Mutations in a minibinder against Protein S100

The target was Protein S100, from Bilateria.

Target sequence: MTQLQMSMCLMLDTFEKYAKTDGDPNSLSKSEVKTLLEKEMPEMISGAKDKKAVDDLVKALDFDGDGVVDFEEFMAVVAALTCCFRGVATKSKK

Starting binder sequence: SNLTKADKIKIRAIRLRAVDIIAAVIVYEILDDMPPTEDIEEVKGDFKEQAKVDLKQVLADKAFLQKRSGPKVDMLLDLLDDIERNLNRIIN

Here is the predicted structure of the unmutated complex.
């Protein structure tokens, strides 16, 4: 299994880990998204200066107001955060 | 409130841009909580420059939405108001 394939499996496993609590493995509730971020990205919560930003992120993903985030929407968050952290990682090597 | 198909496509793009910008705000706040180093301050500077670009886009997105009406438009305008406030805080 390649490094990319393993990374993809880990992202799927992470999504499914938190989605299982509402009985639908294909979606995350707002509370499950927040729990996922608290446990997998604890710096987002400990940076507490604007807890509203995390709530805004969930609102942006749940535009239809149905209270759930599907895997594609979860991956949009992953892509956005990865791009931001890519910039951090690049500068840290200097 | 009579959104065209083209309007709906643009609104989806605005929503996705909002995700990107909010993620950047969150990461900036993480960096801002860290003890300052030369590397951290340089990265924060890059985020500030991007925030200036993002603010221009947010203002354009708000202008597009302000010509329309409806509960989904109103919710998105409120979201963009919060984003604008956060971007100004980062820039200053």
């Amino acid at each position: 299994m390649t490094q990319l394939q393993m990374s993809m499996c880990l992202m799927l496993d992470t999504f499914e880990k938190y989605a299982k609590t509402d009985g639908d493995p294909n979606s995350l509730s707002k509370s499950e998204v927040k729990t996922l971020l608290e446990k997998e990205m604890p710096e987002m919560i400990s940076g507490a200066k604007d807890k509203k930003a995390v709530d805004d992120l969930v609102k942006a993903l749940d535009f239809d107001g149905d209270g759930v985030v599907d895997f594609e929407e979860f991956m949009a968050v992953v892509a956005a955060l990865t791009c931001c952290f890519r910039g951090v990682a690049t500068k840290s090597k200097k | 409130s009579n959104l065209t198909k083209a309007d709906k496509i643009k609104i989806r793009a605005i929503r996705l841009r909002a995700v990107d910008i909010i993620a950047a705000v969150i990461v900036y706040e993480i960096l801002d909580d860290m003890p300052p180093t030369e590397d951290i301050e340089e990265v924060k500077g890059d985020f500030k420059e991007q925030a200036k670009v993002d603010l221009k886009q947010v203002l354009a997105d708000k202008a597009f939405l302000q010509k329309r009406s409806g509960p989904k438009v109103d919710m998105l305008l409120d979201l963009l108001d919060d984003i604008e406030r956060n971007l100004n805080r980062i820039i200053n």

All structures and binding effects described here were computed, and none was measured.

The first step was L31F, after which the modelled interface was plausibly as stable as before. Binder L31, on helix 1, had rested against target V88, whereas phenylalanine only grazed it. The larger ring added no useful contact, and the starting design remained the incumbent, the best design so far.

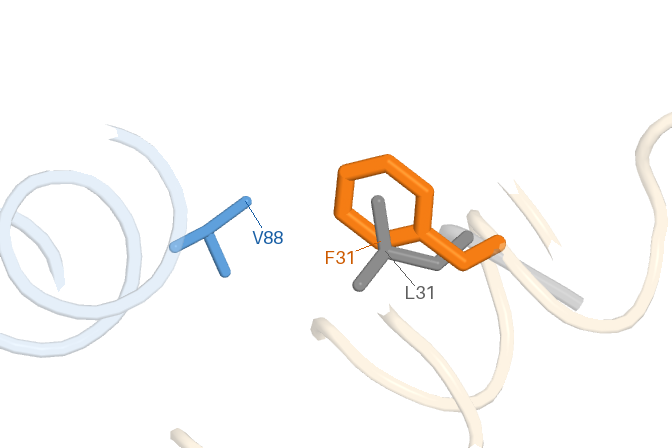
L31F beside target V88, with the old side chain in gray, the new one in orange and target residues in blue. Throughout, dashed lines are the polar contacts of just the one model drawn; the text follows the consensus of the predictions, so the two can differ.

Modeling suggested that, upon I30M, the binder retained its affinity. Isoleucine at this helix 1 position lay against target E43 and M44. The longer methionine kept both and reached target F85, but the extra contact brought no clear advantage, and the incumbent stayed.

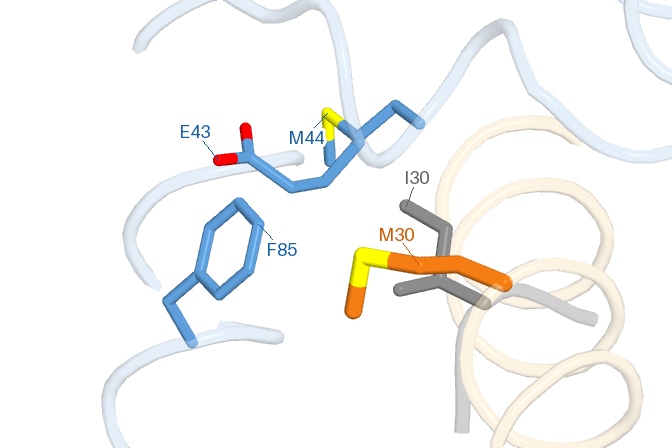
I30M with target E43, M44 and F85.

The predicted effect of R15Q on binding was neutral. Binder R15, on helix 1, had touched target A60 and F63 and hydrogen-bonded to the A60 backbone. Glutamine kept that bond and added one to the target D62 backbone, but gave up the packing against A60. The exchange apparently came out even and was not kept.

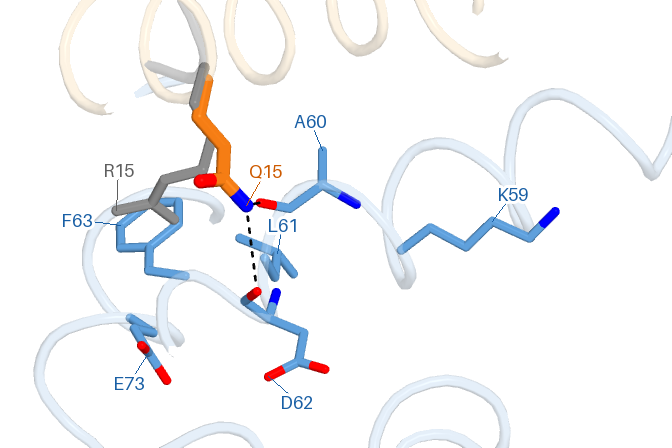
R15Q with target A60, D62, F63 and E73.

Under L79I, the predicted affinity moved upward. Binder L79, on helix 3, had sat against target D56 and A60, and isoleucine also reached target K59. Elsewhere, binder V19 gained target L57 and V77, binder E29 bonded to the target K49 backbone, and binder A23 lost target L81. The beta-branched side chain may have shifted how both helices settled on the target. This variant became the incumbent.

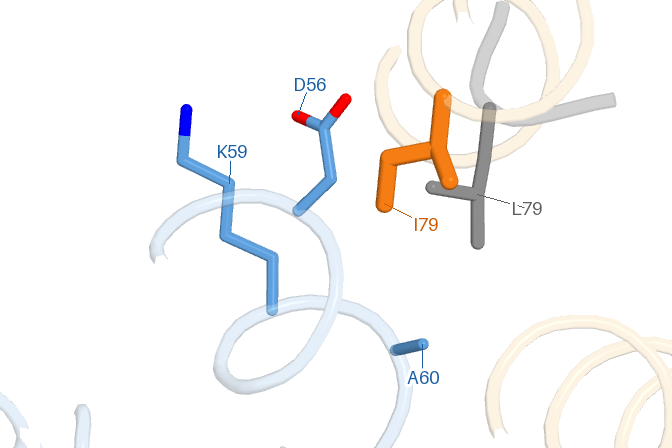
L79I with target D56, K59 and A60.

After E29D, the modelled interface was plausibly more stable. Both acids, late in binder helix 1, leaned on target K49 and hydrogen-bonded to its backbone, so the contacts did not explain the gain. A shorter side chain might hold the same bond at a smaller cost in flexibility. E29D was carried forward with L79I.

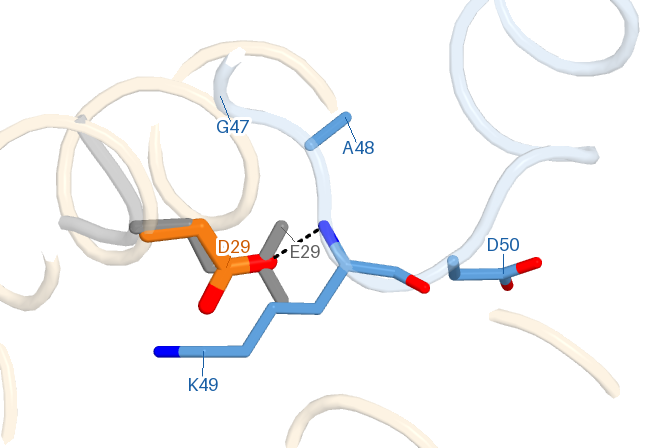
E29D with target G47, A48, K49 and D50.

Modeling suggested that, when I30M was applied to this incumbent, the binder lost affinity. Here isoleucine touched target E43 and G47, while methionine kept only E43 and did not reach target F85. Binder I26 also lost target A48. The effect of methionine thus appeared to depend on its surroundings, and it was dropped.

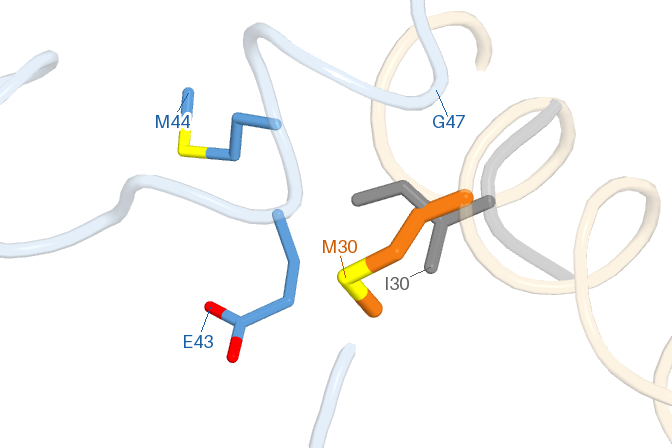
I30M with target E43, M44 and G47.

The computed effect of D20E+D32E+N86Y on binding was neutral. Either acid at binder position 20 scarcely reached target A80, and E32 lost the salt bridge that D32 had made with target K49. On helix 3, tyrosine traded the asparagine's hydrogen bond to target D50 for bonds to target D56 and the A53 backbone. Gains and losses may have cancelled, and the incumbent was unchanged.

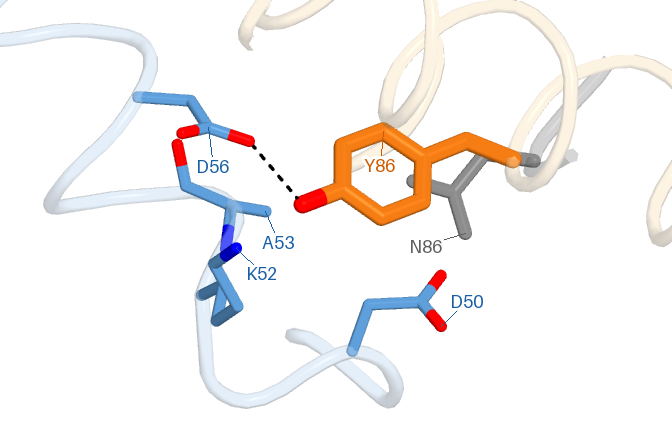
N86Y with target D50, K52, A53 and D56.

Under R15Q+I26L+I30M, the predicted affinity rose. Binder Q15 gave up the arginine's salt bridge with target E73 and bonded to the backbone of target A60 and D62. Binder L26 touched only target M44, where isoleucine had also touched A48 and A53. Binder M30 left target G47 and lay against E43, M44 and F85. R15Q and I30M had not helped singly, which pointed to leucine or to the combination, but this step could not separate them. All three entered the incumbent.

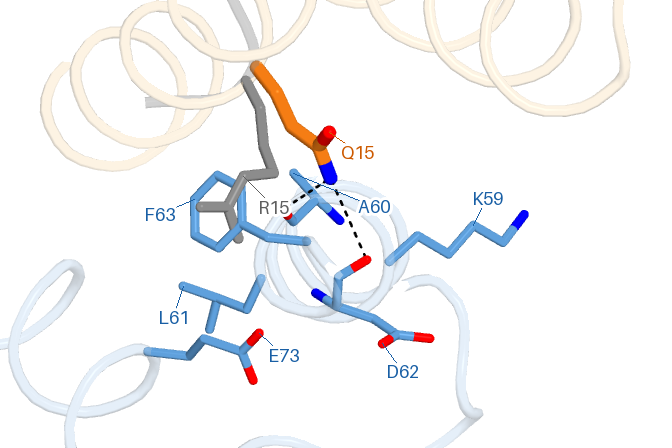
R15Q with target A60, L61, D62, F63 and E73.

After L16M+A23V+L26E, the modelled interface was plausibly less stable. Binder position 16 still met target F63, and position 23 still met target A80 and L81. Glutamate at 26 placed a charge against the nonpolar target M44 and A53, and binder Q15 lost its bond to target D62. Stripping water from that carboxylate was a likely cost, though it was not tested alone. The set was discarded.

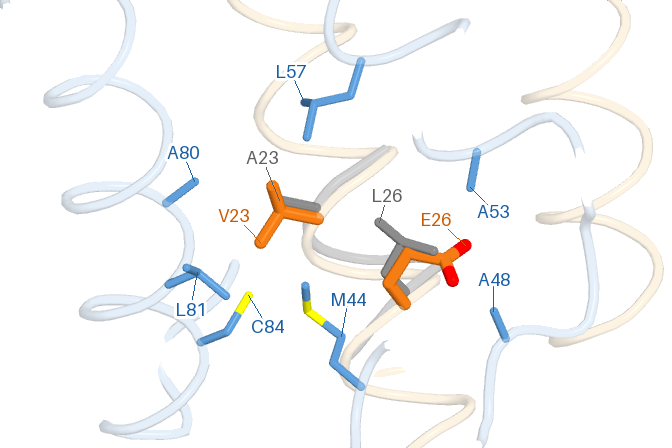
A23V and L26E with target M44, A53, A80 and L81.

Modeling suggested that, upon L16Y+I22M+N86L, the binder lost affinity. Binder Y16 reached target A76 as well as F63, while M22 kept target A53 and L57 but lost D56. Binder L86 stayed against target D50 without the asparagine's hydrogen bond. Depriving that acid of a polar partner may have hurt, but no single mutation could be blamed, and none was kept.

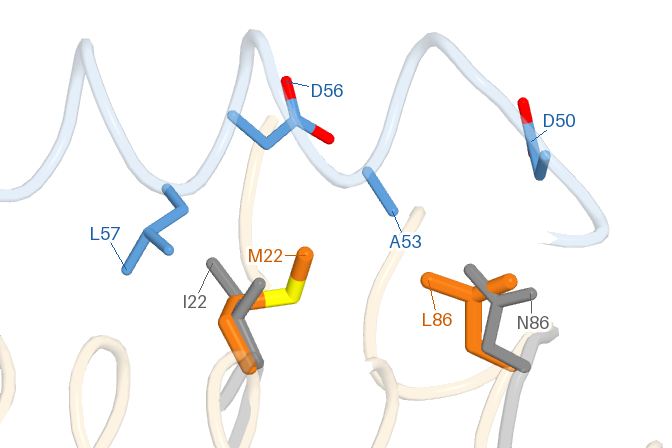
I22M and N86L with target D50, A53, D56 and L57.

The predicted effect of Q15Y+V19L+M30L on binding was strongly negative. Binder Y15 still covered target A60 and F63 but lacked the glutamine's backbone hydrogen bonds. Binder L19 exchanged target A60 for A76 and V77, and binder L30 lost target M44. Missing bonds and added bulk around target A60 could have unseated helix 1, although the individual contributions were unresolved. The incumbent stood.

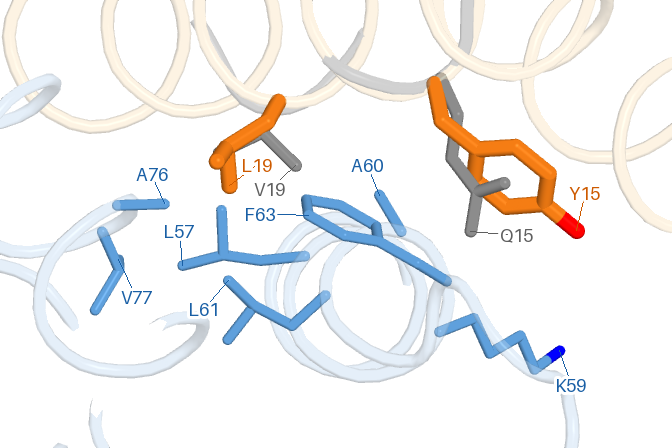
Q15Y and V19L with target L57, A60, F63, A76 and V77.

Under A23L, the computed affinity did not move appreciably. Alanine, in the middle of helix 1, had faced target A80 and L81, whereas leucine reached target L57, V77 and L81. The site seemed to accept a larger nonpolar group without rewarding it, so alanine stayed.

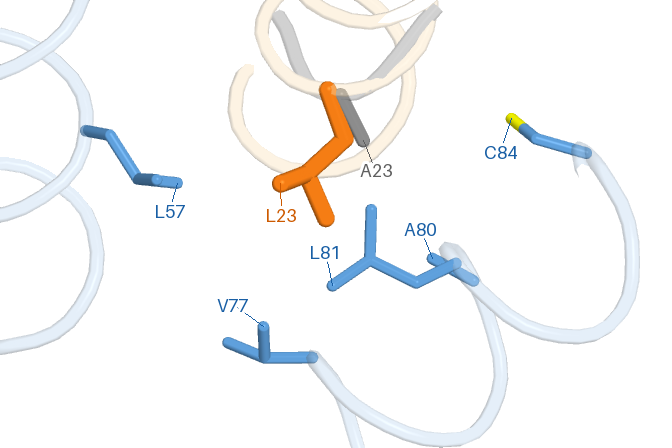
A23L with target L57, V77, A80 and L81.

After L16F, the modelled interface was plausibly as stable as before. Leucine and phenylalanine each lay against target F63, a loop residue. Pairing aromatic rings there apparently offered nothing beyond ordinary nonpolar contact, and the incumbent kept L16.

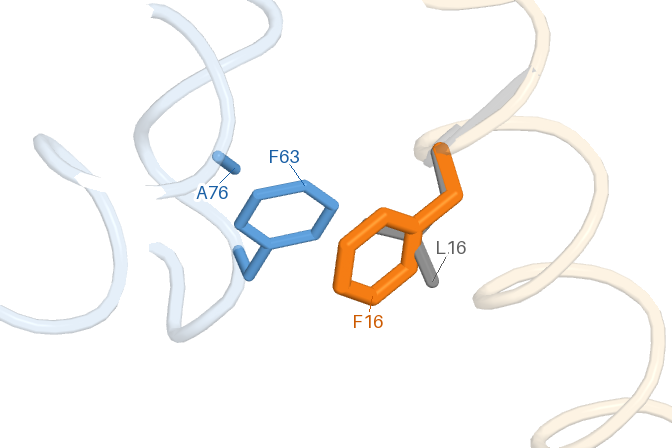
L16F with target F63 and A76.

Modeling suggested that the binder retained its affinity upon V19I. Valine already fitted against target L57, A60 and L61, and isoleucine extended to F63 and A76. Meanwhile binder Q15, one helical turn away, lost its packing against target A60 and its bond to D62, which may have offset the gain. Valine was retained.

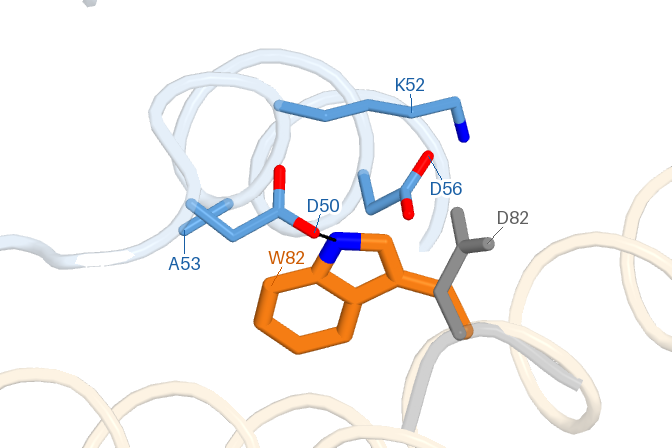
V19I with target L57, A60, L61, F63 and A76.

The predicted effect of D82W on binding was negative. Binder D82, on helix 3, had formed a salt bridge with target K52 while lying near the like-charged target D56. Tryptophan spread over target D50, K52, A53 and D56 and hydrogen-bonded to D50, but the salt bridge vanished, and binder N86 no longer packed against D50. The charge pair may have been worth more than the added surface, and the mutation was rejected.

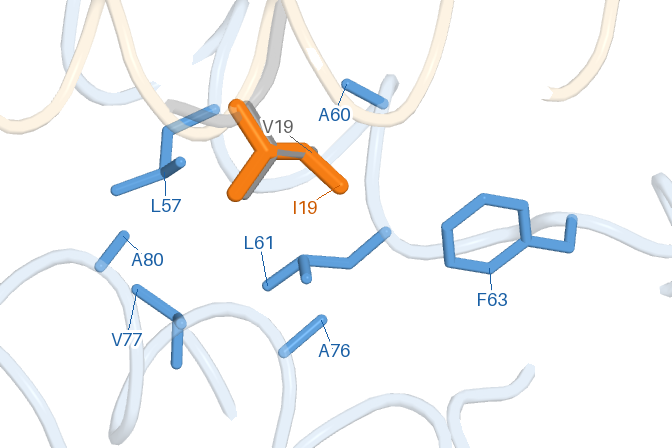
D82W with target D50, K52, A53 and D56.

Under D29L, the predicted affinity moved downward. Aspartate had touched target K49 and bonded to its backbone, whereas leucine, whose side chain cannot hydrogen-bond, only brushed target D50. This target loop appeared to favor a polar partner, so the incumbent kept D29.

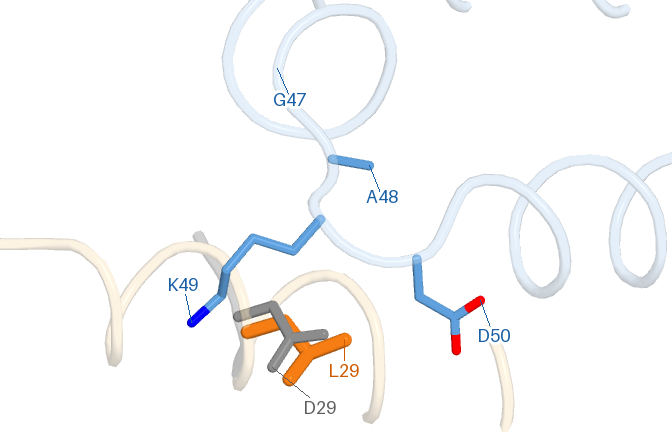
D29L with target G47, A48, K49 and D50.

After L26I, the modelled interface was plausibly far less stable. Isoleucine touched target A53 as well as M44, and binder Q15 lost its packing against target A60, changes too modest to explain so large a drop. Branching close to the backbone may have fitted poorly here. Because this mutation restored the starting residue and changed nothing else, it showed that the prediction depended on binder L26 when Q15 and M30 were present. Leucine stayed.

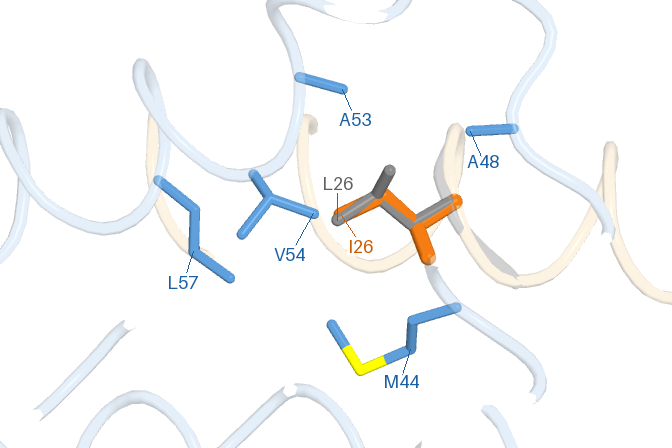
L26I with target M44, A48, A53, V54 and L57.

The best design of the series carried R15Q+I26L+E29D+I30M+L79I. It was predicted to bind far better than the start, and its interface was modelled with confidence.

Final binder sequence: SNLTKADKIKIRAIQLRAVDIIAAVLVYDMLDDMPPTEDIEEVKGDFKEQAKVDLKQVLADKAFLQKRSGPKVDMLLDILDDIERNLNRIIN

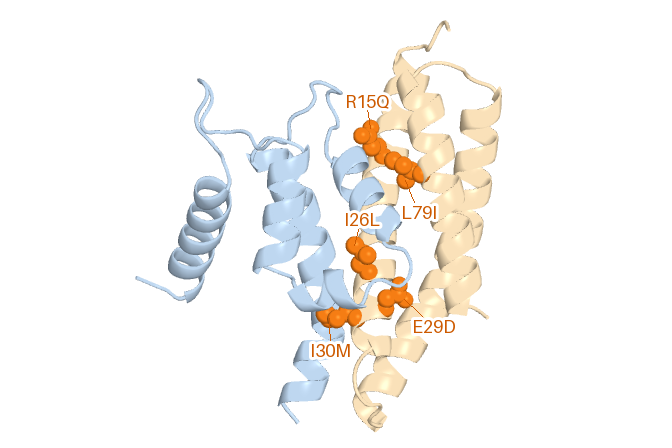
The final complex, with the target in pale blue, the binder in pale orange and side chains that differ from the start as orange spheres.

The predictions favored a binder whose helix 1 laid a nonpolar face (L16, V19, I22, A23, L26, V27, M30 and L31) across target M44, L57, L61, F63, L81, F85 and V88. Shape seemed to matter more than size: leucine was strongly preferred to isoleucine at binder position 26, while isoleucine was preferred to leucine at 79 on helix 3. Extra bulk at 16, 19, 23 or 31, tried singly, earned nothing, and methionine at 30 was carried forward only in combination.

Around that face, the predictions favored polar binder residues, most clearly aspartate at 29 for the target K49 backbone and aspartate at 82 for target K52. Glutamine at 15, bonding to the backbone of target A60 and D62, and asparagine at 86, bonding to target D50, had support only from combined mutations. The changes to avoid were replacing these polar contacts with large or nonpolar side chains, returning to isoleucine at 26 and, less certainly, placing a charge there.